# Fitting a helical minibinder to holo-[acyl-carrier-protein] synthase

A lone cysteine sits among the strands that form the binding site on this target, holo-[acyl-carrier-protein] synthase from Sphingomonadales. An 83-residue minibinder lays its second and third helices across those strands and their polar surroundings.

Target sequence: MLIGIGADILQIERFRRSLARFGRGYLEEVFSEEELARSRVAANLTEASFYARAFCAKEACAKALGTGIDETVDWYDISVDQSTSPATITLSGGAITRLAALTPTGFQSVISLDLGSKNGLAQACVMISVVQTGQ

Starting binder: DDELEAIYKEAKKLLEKGEYEKAASYLMKRIFTLLSELADKFLDEVDDDDDEEEELDKFKKIIDKISQELLELIQEFEEEQAQ

The two are predicted to dock like this:
């Protein structure tokens, strides 16, 4: 059963310019210490591409939750792990509370992420579905 | 635009057949493909950063609206089947 879908796309160069202007503080507003500590080597991406993709995935996920990024679902509540293929999303805080509110009793939620970049744009699509717990 | 309309019609056709999992997978794949096609078009044109950002924002809003409409349609079909 599908309960949410969201998509986003953004210019990596615009993200790179913001990163250059505001420095690491720009990343710290969006990414947790754990996310910032993850290695980019396995992903074979530039710094701007790596974080622009993760930013895009967070936006898509927040849309799939039905809120967007707001006072209840924050950037830190949506963690993106690009060290795996496919990349994965983990929710916490306000985002996991929102997901629980969308999840019918007796069901578990499943989050699917398509993530990529092409021709200077980062793109993401997130789907949230549910399956019965324990069957 | 015409491509978004085609996606809507095909997803609705799958939903009317009761193929909800296929409809959801189709939507995710097609939305991602549309984003990739937009990326191709952005590189083939002379850049004006302000104009590009405005067009990208318009496209995002259209994708958001269509995605939400299709989600509501899928949920309506699933709800009717459960009853």
């Amino acid at each position: 059963m599908l309960i949410g879908i969201g998509a986003d796309i953004l210019q990596i160069e615009r993200f790179r310019r913001s990163l250059a202007r505001f420095g690491r503080g720009y990343l710290e507003e969006v990414f947790s210490e754990e996310e910032l500590a993850r290695s980019r080597v396995a992903a074979n991406l530039t710094e701007a591409s790596f974080y622009a993709r993760a930013f895009c995935a967070k936006e898509a996920c927040a849309k799939a939750l039905g809120t967007g990024i707001d006072e209840t679902v924050d950037w830190y509540d949506i963690s993106v792990d690009q060290s795996t293929s496919p990349a994965t999303i983990t929710l916490s805080g306000g985002a996991i509370t929102r997901l629980a509110a969308l999840t019918p009793t007796g069901f578990q939620s499943v989050i699917s992420l398509d993530l990529g970049s092409k021709n200077g744009l980062a793109q993401a699509c997130v789907m949230i579905s549910v399956v019965q717990t324990g069957q | 635009d015409d491509e978004l309309e085609a996606i809507y019609k095909e997803a609705k056709k799958l939903l009317e057949k009761g193929e909800y999992e296929k409809a959801a997978s189709y939507l995710m794949k097609r939305i991602f493909t549309l984003l990739s096609e937009l990326a191709d078009k952005f590189l083939d044109e002379v850049d004006d950063d302000d104009d590009e950002e405005e067009e990208l924002d318009k496209f995002k809003k259209i994708i958001d609206k269509i995605s939400q409409e299709l989600l509501e349609l899928i949920q309506e079909f699933e709800e009717e089947q459960a009853q």

All structures and outcomes here are computed rather than measured, with each effect judged by comparing how a model rates the predicted interfaces. Every mutant is made from the running best and compared with it, and substitutions are always in the binder.

## The central strands and the target's N-terminus

Q: Leu35, in binder helix 2, rests against target Gln123. What does Leu35Trp do?

A: It is predicted to be harmless, but is not kept. Tryptophan finds no lasting partner, and binder Phe32 loses its backbone hydrogen bond to target Gln123. A new bond from binder Gln75 to the target's Leu2 backbone may compensate.

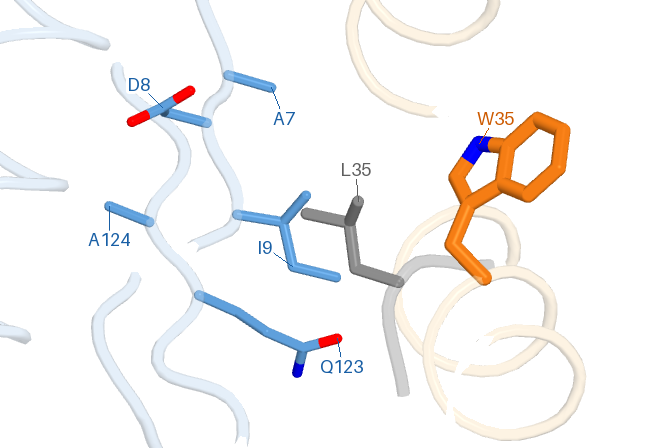
Leu35Trp, with the old side chain in gray, the new one in orange, and target residues including Ile9 and Gln123 in blue. Throughout, dashed lines are the polar contacts of just the one model drawn; some don't hold up in repeat predictions, and the text doesn't count them.

Q: How does Leu35Arg fare at the same spot beside target Gln123?

A: This mutant ranks far lower. The model cannot place the binder with confidence, so there are no contacts to interpret. Since bulky tryptophan is tolerated, burying a charge is a likelier problem than size.

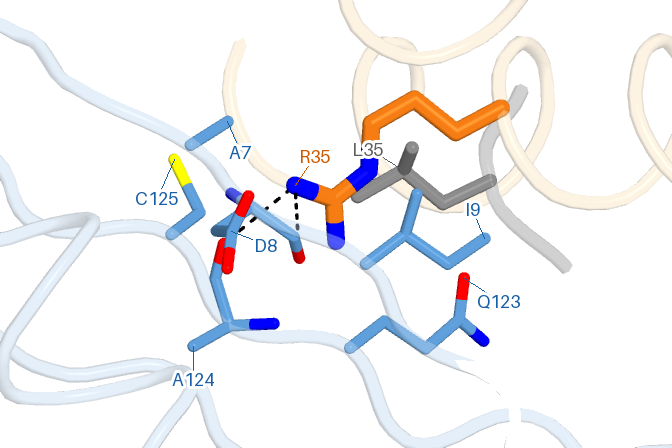
Leu35Arg near target Asp8, Ile9, Gln123 and Cys125.

Q: Ile74, in binder helix 3, touches target Leu2. What follows from Ile74Phe?

A: The ranking hardly moves, and isoleucine stays. The ring meets the same leucine, suggesting that either hydrophobic side chain serves.

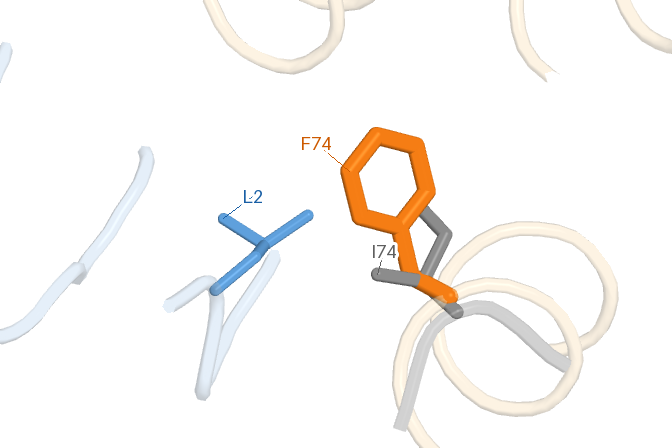
Ile74Phe beside target Leu2.

## Around target Asp8 and Ile9

Q: In binder helix 2, Asp40 forms a salt bridge with target Lys118 and a hydrogen bond with target Asn119. In helix 3, Lys60 pairs with target Asp8 and lies against target Ile9, bonding to its backbone. What does Asp40Thr/Lys60Arg do?

A: The pair ranks higher and becomes the running best. Arg60 keeps the lysine's contacts, while Thr40 simply touches target Asn119. The binder shifts, and its Lys29 gains a salt bridge to target Asp114. Arginine's broad charged tip may hold acid and backbone together more easily, but this mutant cannot separate the substitutions.

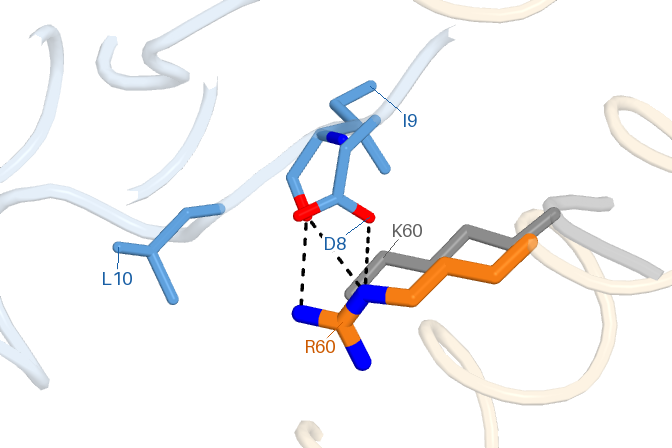
Lys60Arg with target Asp8, Ile9 and Leu10.

Q: Binder Thr40 touches target Asn119, and Leu56 in helix 3 covers target Ile9 and Leu10. What is the effect of Thr40Ile/Leu56Tyr?

A: The predicted effect is negative. Ile40 keeps its neighbor, but Tyr56 leaves target Ile9, lying against target Leu10 and Arg14 and bonding to the Gln11 backbone. Tyrosine may be too long for leucine's niche, though either substitution could be responsible.

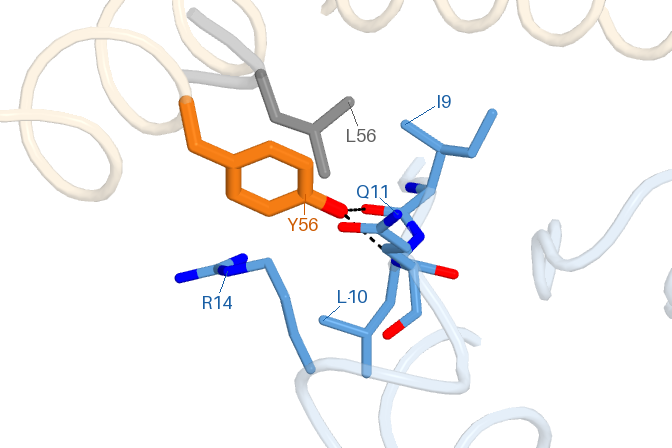
Leu56Tyr among target Ile9, Leu10, Gln11 and Arg14.

## The sheet face and its ends

Q: Phe32, in binder helix 2, now contacts target Asp8, Ile9 and Gln123. How does Phe32Met compare?

A: It is predicted to be helpful and is carried forward. Met32 spreads over target Asp114, Leu115, Gln123, Ala124 and Cys125, with a backbone hydrogen bond to Gln123. A flexible hydrophobic chain probably follows this surface better than a rigid ring.

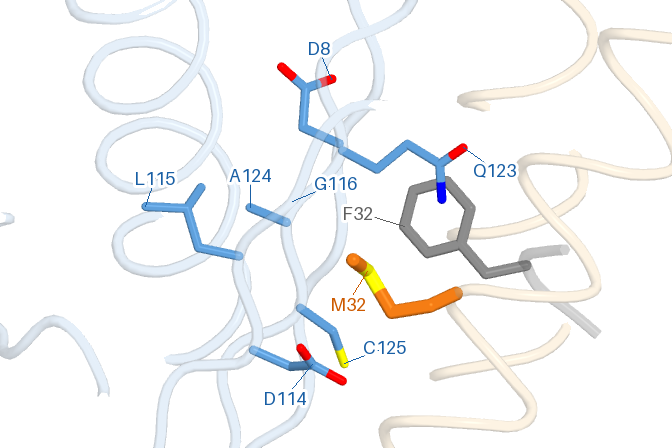
Phe32Met with target residues including Asp114, Leu115, Gln123 and Cys125.

Q: Glu78, late in binder helix 3, lies along target Met1 and hydrogen-bonds to the target's Leu2 backbone. What happens with Glu78Asn?

A: The mutant ranks lower. Asparagine only grazes those residues, and binder Gln75 also loses its bond to that backbone. The shorter side chain seems to lack the reach.

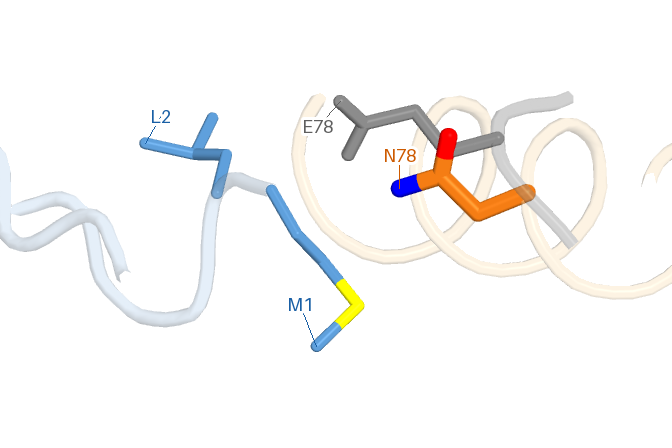
Glu78Asn near target Met1 and Leu2.

Q: Asp1, at the binder's tip, has no regular target partner, while Glu52 in helix 3 touches target Gln11. Where does Asp1Ser/Glu52Arg rank?

A: It ranks higher, and both substitutions are kept. Arg52 hydrogen-bonds to target Gln11, whereas Ser1 remains unengaged. That makes arginine the likelier contributor, although it is not tested alone.

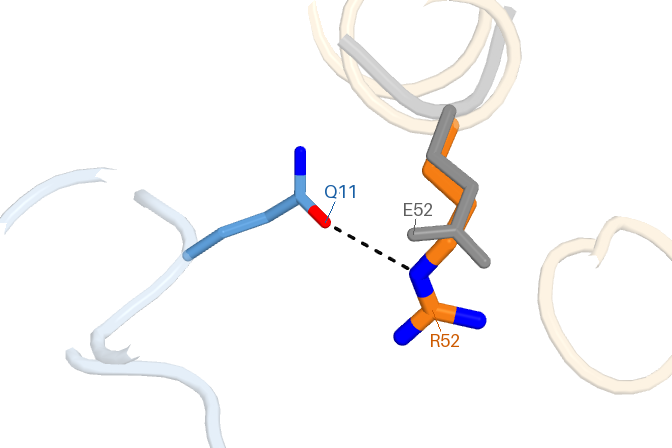
Glu52Arg beside target Gln11.

Q: Leu70 in binder helix 3 skims target Ile5, and binder Glu78 holds target Met1 and Leu2. What does Leu70Asn/Glu78Met do?

A: The predicted effect is strongly negative. Asn70 settles against target Ile5, but Met78 lets go of the target. Methionine cannot replace glutamate's hydrogen bond, a plausible cause, though putting polar asparagine against isoleucine may also cost something.

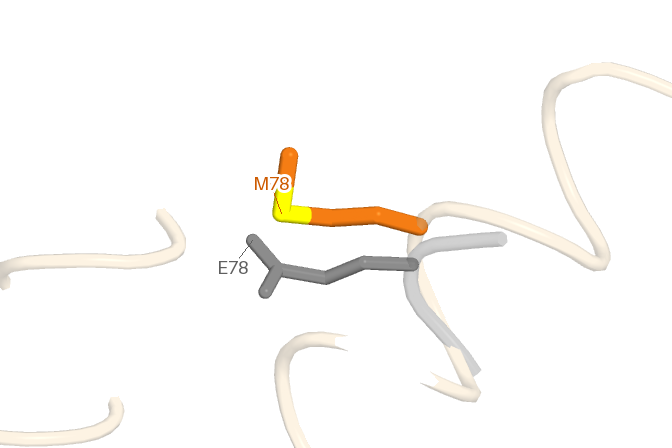
Glu78Met, with the old binder overlaid on the new pose and no target residue near enough to draw.

Q: Binder Met32 spans the strands bearing target Asp114 and Cys125, and Gln75 in helix 3 bonds to the target's Leu2 backbone. How does Met32Val/Gln75Met fare?

A: It ranks far lower. Val32 loses target Leu115, Ala124 and the backbone bond to target Gln123, while Met75 gives up its hydrogen bond. Valine's short reach and the missing amide may both matter.

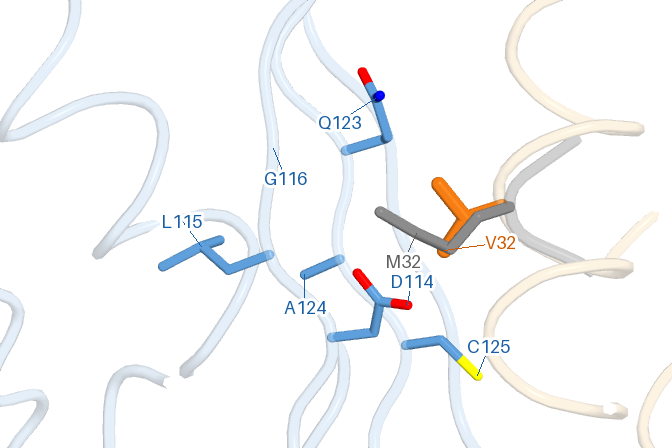
Met32Val with target residues including Asp114, Leu115, Gln123 and Cys125.

## The target helix and the rim

Q: Leu27 in binder helix 2 meets target Met127, and Asp49 in helix 3 forms a salt bridge with target Arg17. What comes of Leu27Ile/Asp49Tyr?

A: The predicted effect is positive, giving a new running best. Ile27 keeps the same partner. Tyr49 lies across target Gln11, Glu13, Arg14 and Arg17 and makes a backbone hydrogen bond to Gln11, while binder Ser36 regains a bond to target Gln123. Long polar side chains offer a ring plenty of surface, which may outweigh the lost salt bridge, but neither substitution is isolated.

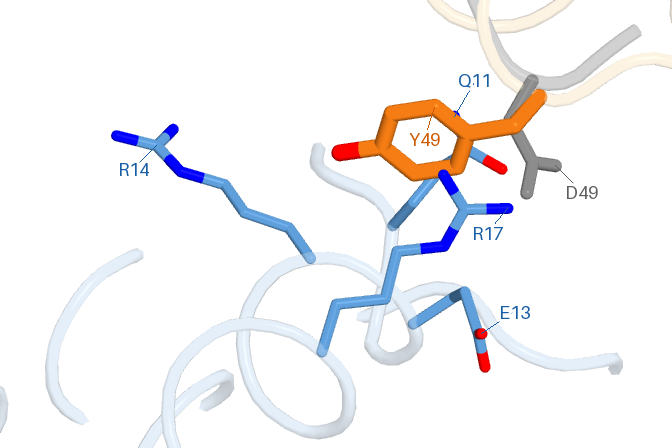
Asp49Tyr with target Gln11, Glu13, Arg14 and Arg17.

Q: Ala24, in binder helix 2, also touches target Met127. What does Ala24Lys change?

A: The mutant ranks about level and is not adopted. Lysine keeps that contact and adds a hydrogen bond to target Ser129, perhaps worth no more than the cost of ordering a flexible chain.

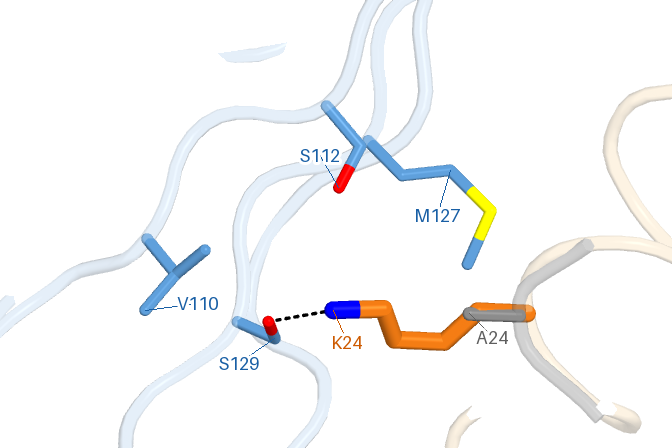
Ala24Lys near target Val110, Ser112, Met127 and Ser129.

Q: Binder Thr40 by now has no persistent target contact. What happens when Thr40Asp restores the original residue?

A: The reversal is predicted to be harmless, and threonine stays. Aspartate only brushes target Lys118 and Asn119. This points to Arg60 as the source of the earlier Asp40Thr/Lys60Arg gain, although the binder has changed since then.

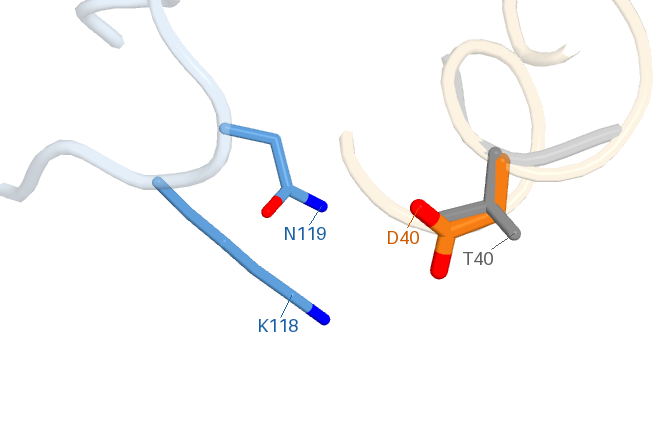
Thr40Asp near target Lys118 and Asn119.

## Along binder helices 2 and 3

Q: In binder helix 2, Tyr20 has no stable target partner, while Met28 covers target Ser112, Leu113, Asp114, Cys125 and Met127. Where does Tyr20Phe/Met28Thr rank?

A: It ranks far lower. Phe20 stays unengaged, and Thr28 reaches only target Cys125 and Met127. Binder Ser36 and Tyr49 lose hydrogen bonds too, suggesting that the disturbance spreads along the interface.

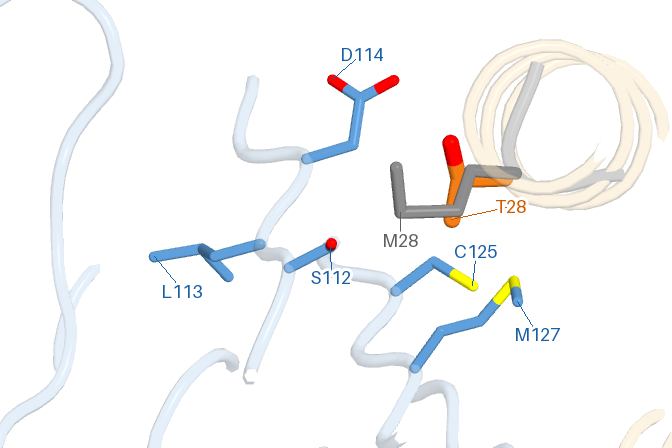
Met28Thr with target Ser112, Leu113, Asp114, Cys125 and Met127.

Q: What does Tyr20Phe do alone, at a position without a lasting target contact?

A: The predicted effect is neutral, and tyrosine stays. Phenylalanine again finds no partner. The preceding loss therefore traces to Met28Thr, probably because threonine cannot cover the same stretch of sheet.

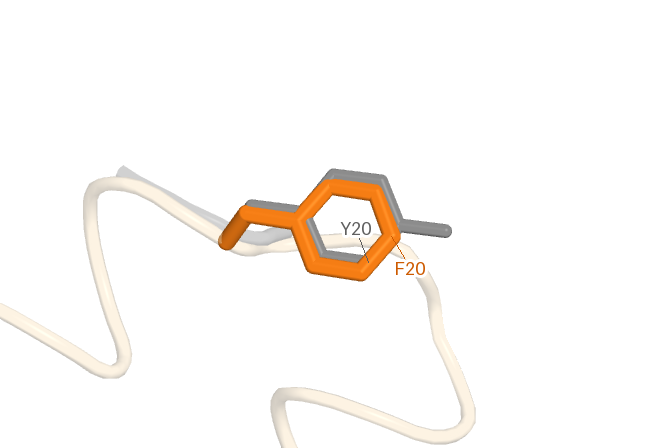
Tyr20Phe, with no target residue close enough to show.

Q: Ser36 in binder helix 2 bonds to target Gln123, and binder Leu56 nestles among target Ile9, Leu10, Gln11 and Leu121. How does Ser36Leu/Leu56Thr compare?

A: The pair is predicted to be harmful. Leu36 trades the hydrogen bond for contact with target Lys118, and Thr56 retains only target Ile9. Thinner hydrophobic packing at binder position 56 is a reasonable but unproven explanation.

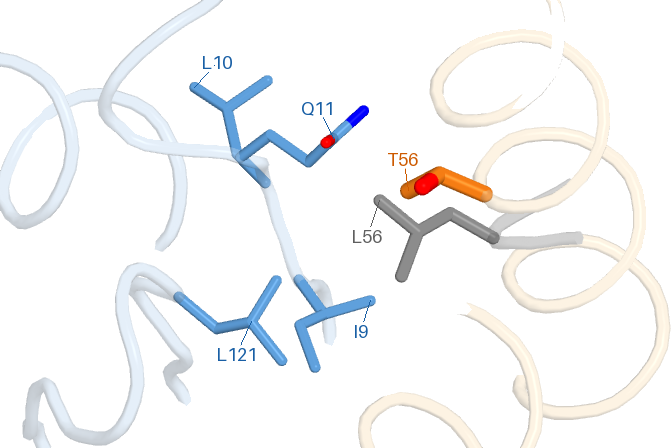
Leu56Thr among target Ile9, Leu10, Gln11 and Leu121.

Q: Binder Ser36 bonds to target Gln123, and binder Glu78 engages target Met1 and Leu2. What is the effect of Ser36Asp/Glu78Gln?

A: The ranking is essentially unchanged, so the running best stands. Asp36 switches to a salt bridge with target Lys118, and Gln78 reproduces glutamate's contacts. Unless opposing effects cancel, length and hydrogen bonding matter more than charge at binder position 78.

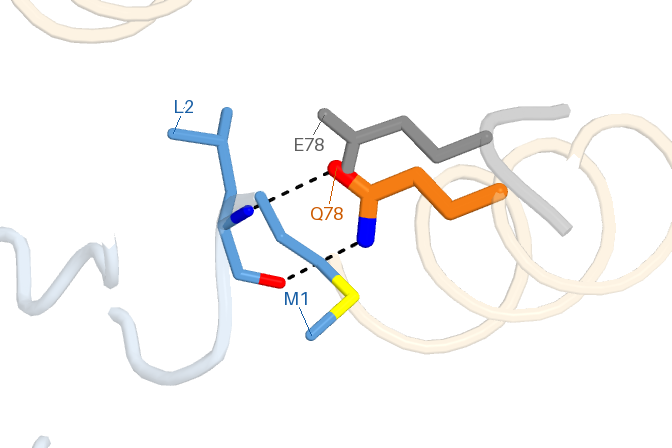
Glu78Gln beside target Met1 and Leu2.

Q: Ala39 in binder helix 2 lightly touches target Ile9 and Leu121, while Glu53 in helix 3 bonds to target Gln11. What does Ala39Thr/Glu53Met do?

A: It ranks lower. Thr39 presses on target Ile9 and Met53 on target Arg14, but binder residues 49, 52 and 53 all lose their hydrogen bonds to target Gln11. Breaking that network probably hurts, whichever substitution causes it.

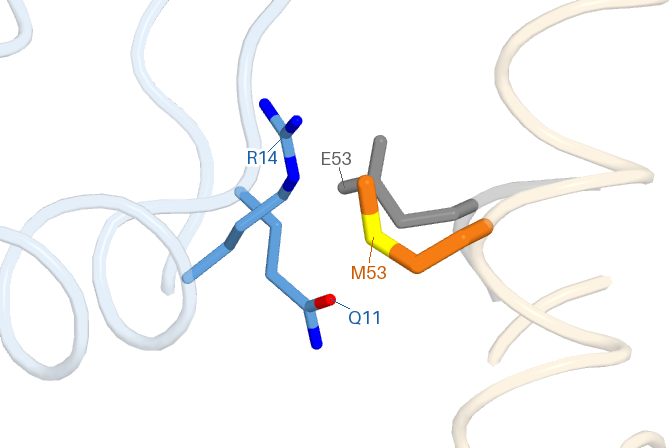
Glu53Met near target Gln11 and Arg14.

Q: With binder Met28 covering the strands around target Cys125 and binder Glu53 bonded to target Gln11, how does Met28Ser/Glu53Asp fare?

A: The predicted effect is negative. Ser28 hydrogen-bonds to target Asp114, and Asp53 forms a salt bridge with target Arg14. These polar contacts apparently fail to replace methionine's packing, though they may explain why the loss is milder than with Met28Thr.

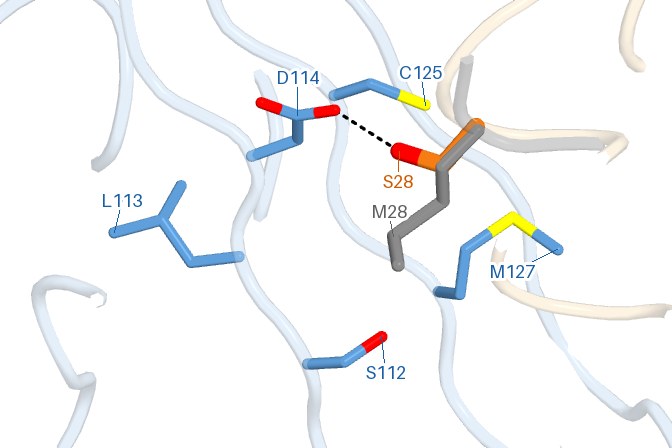
Met28Ser with target Ser112, Leu113, Asp114, Cys125 and Met127.

## The whole interface

The best design overall is the Leu27Ile/Asp49Tyr mutant, which carries Asp1Ser/Leu27Ile/Phe32Met/Asp40Thr/Asp49Tyr/Glu52Arg/Lys60Arg relative to the start. It ranks far higher than the starting binder, and its interface is predicted with confidence.

Final binder: SDELEAIYKEAKKLLEKGEYEKAASYIMKRIMTLLSELATKFLDEVDDYDDREEELDKFRKIIDKISQELLELIQEFEEEQAQ

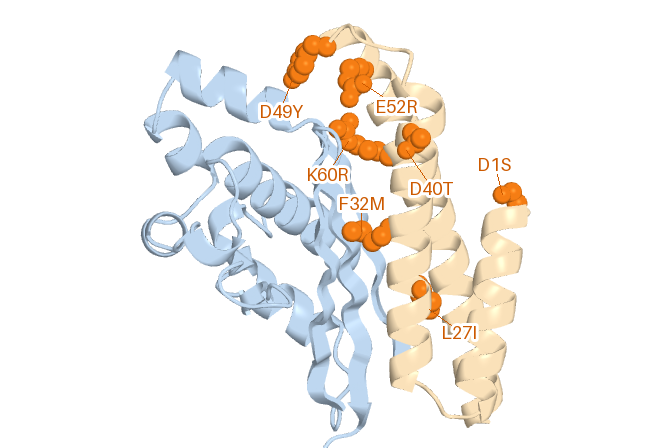
The final complex, with the target in pale blue, the binder in pale orange, and side chains that differ from the start as orange spheres.

On binder helix 2, the predictions favor long, flexible hydrophobic side chains at positions 28 and 32, where methionines cover the sheet around target Cys125. On helix 3, they favor tyrosine at 49 against the target helix, hydrogen-bonding residues at 52 and 53 facing target Gln11, leucine at 56 over target Ile9 and Leu10, and arginine at 60 beside target Asp8. These helix 3 preferences rest on paired substitutions and are less certain.

Farther along, binder Asp64 pairs with target Lys63 and binder Leu71 covers the target's first strand, though neither is varied. The target's Leu2 backbone appears best served by long polar side chains, with glutamine at binder position 75 and glutamate or glutamine at 78.

The predictions argue against arginine at binder position 35, short side chains at 28 or 78 and, more tentatively, valine at 32 and tyrosine or threonine at 56. An extra polar contact at the rim brings no clear predicted benefit in itself, and is a poor trade for broad packing on the sheet.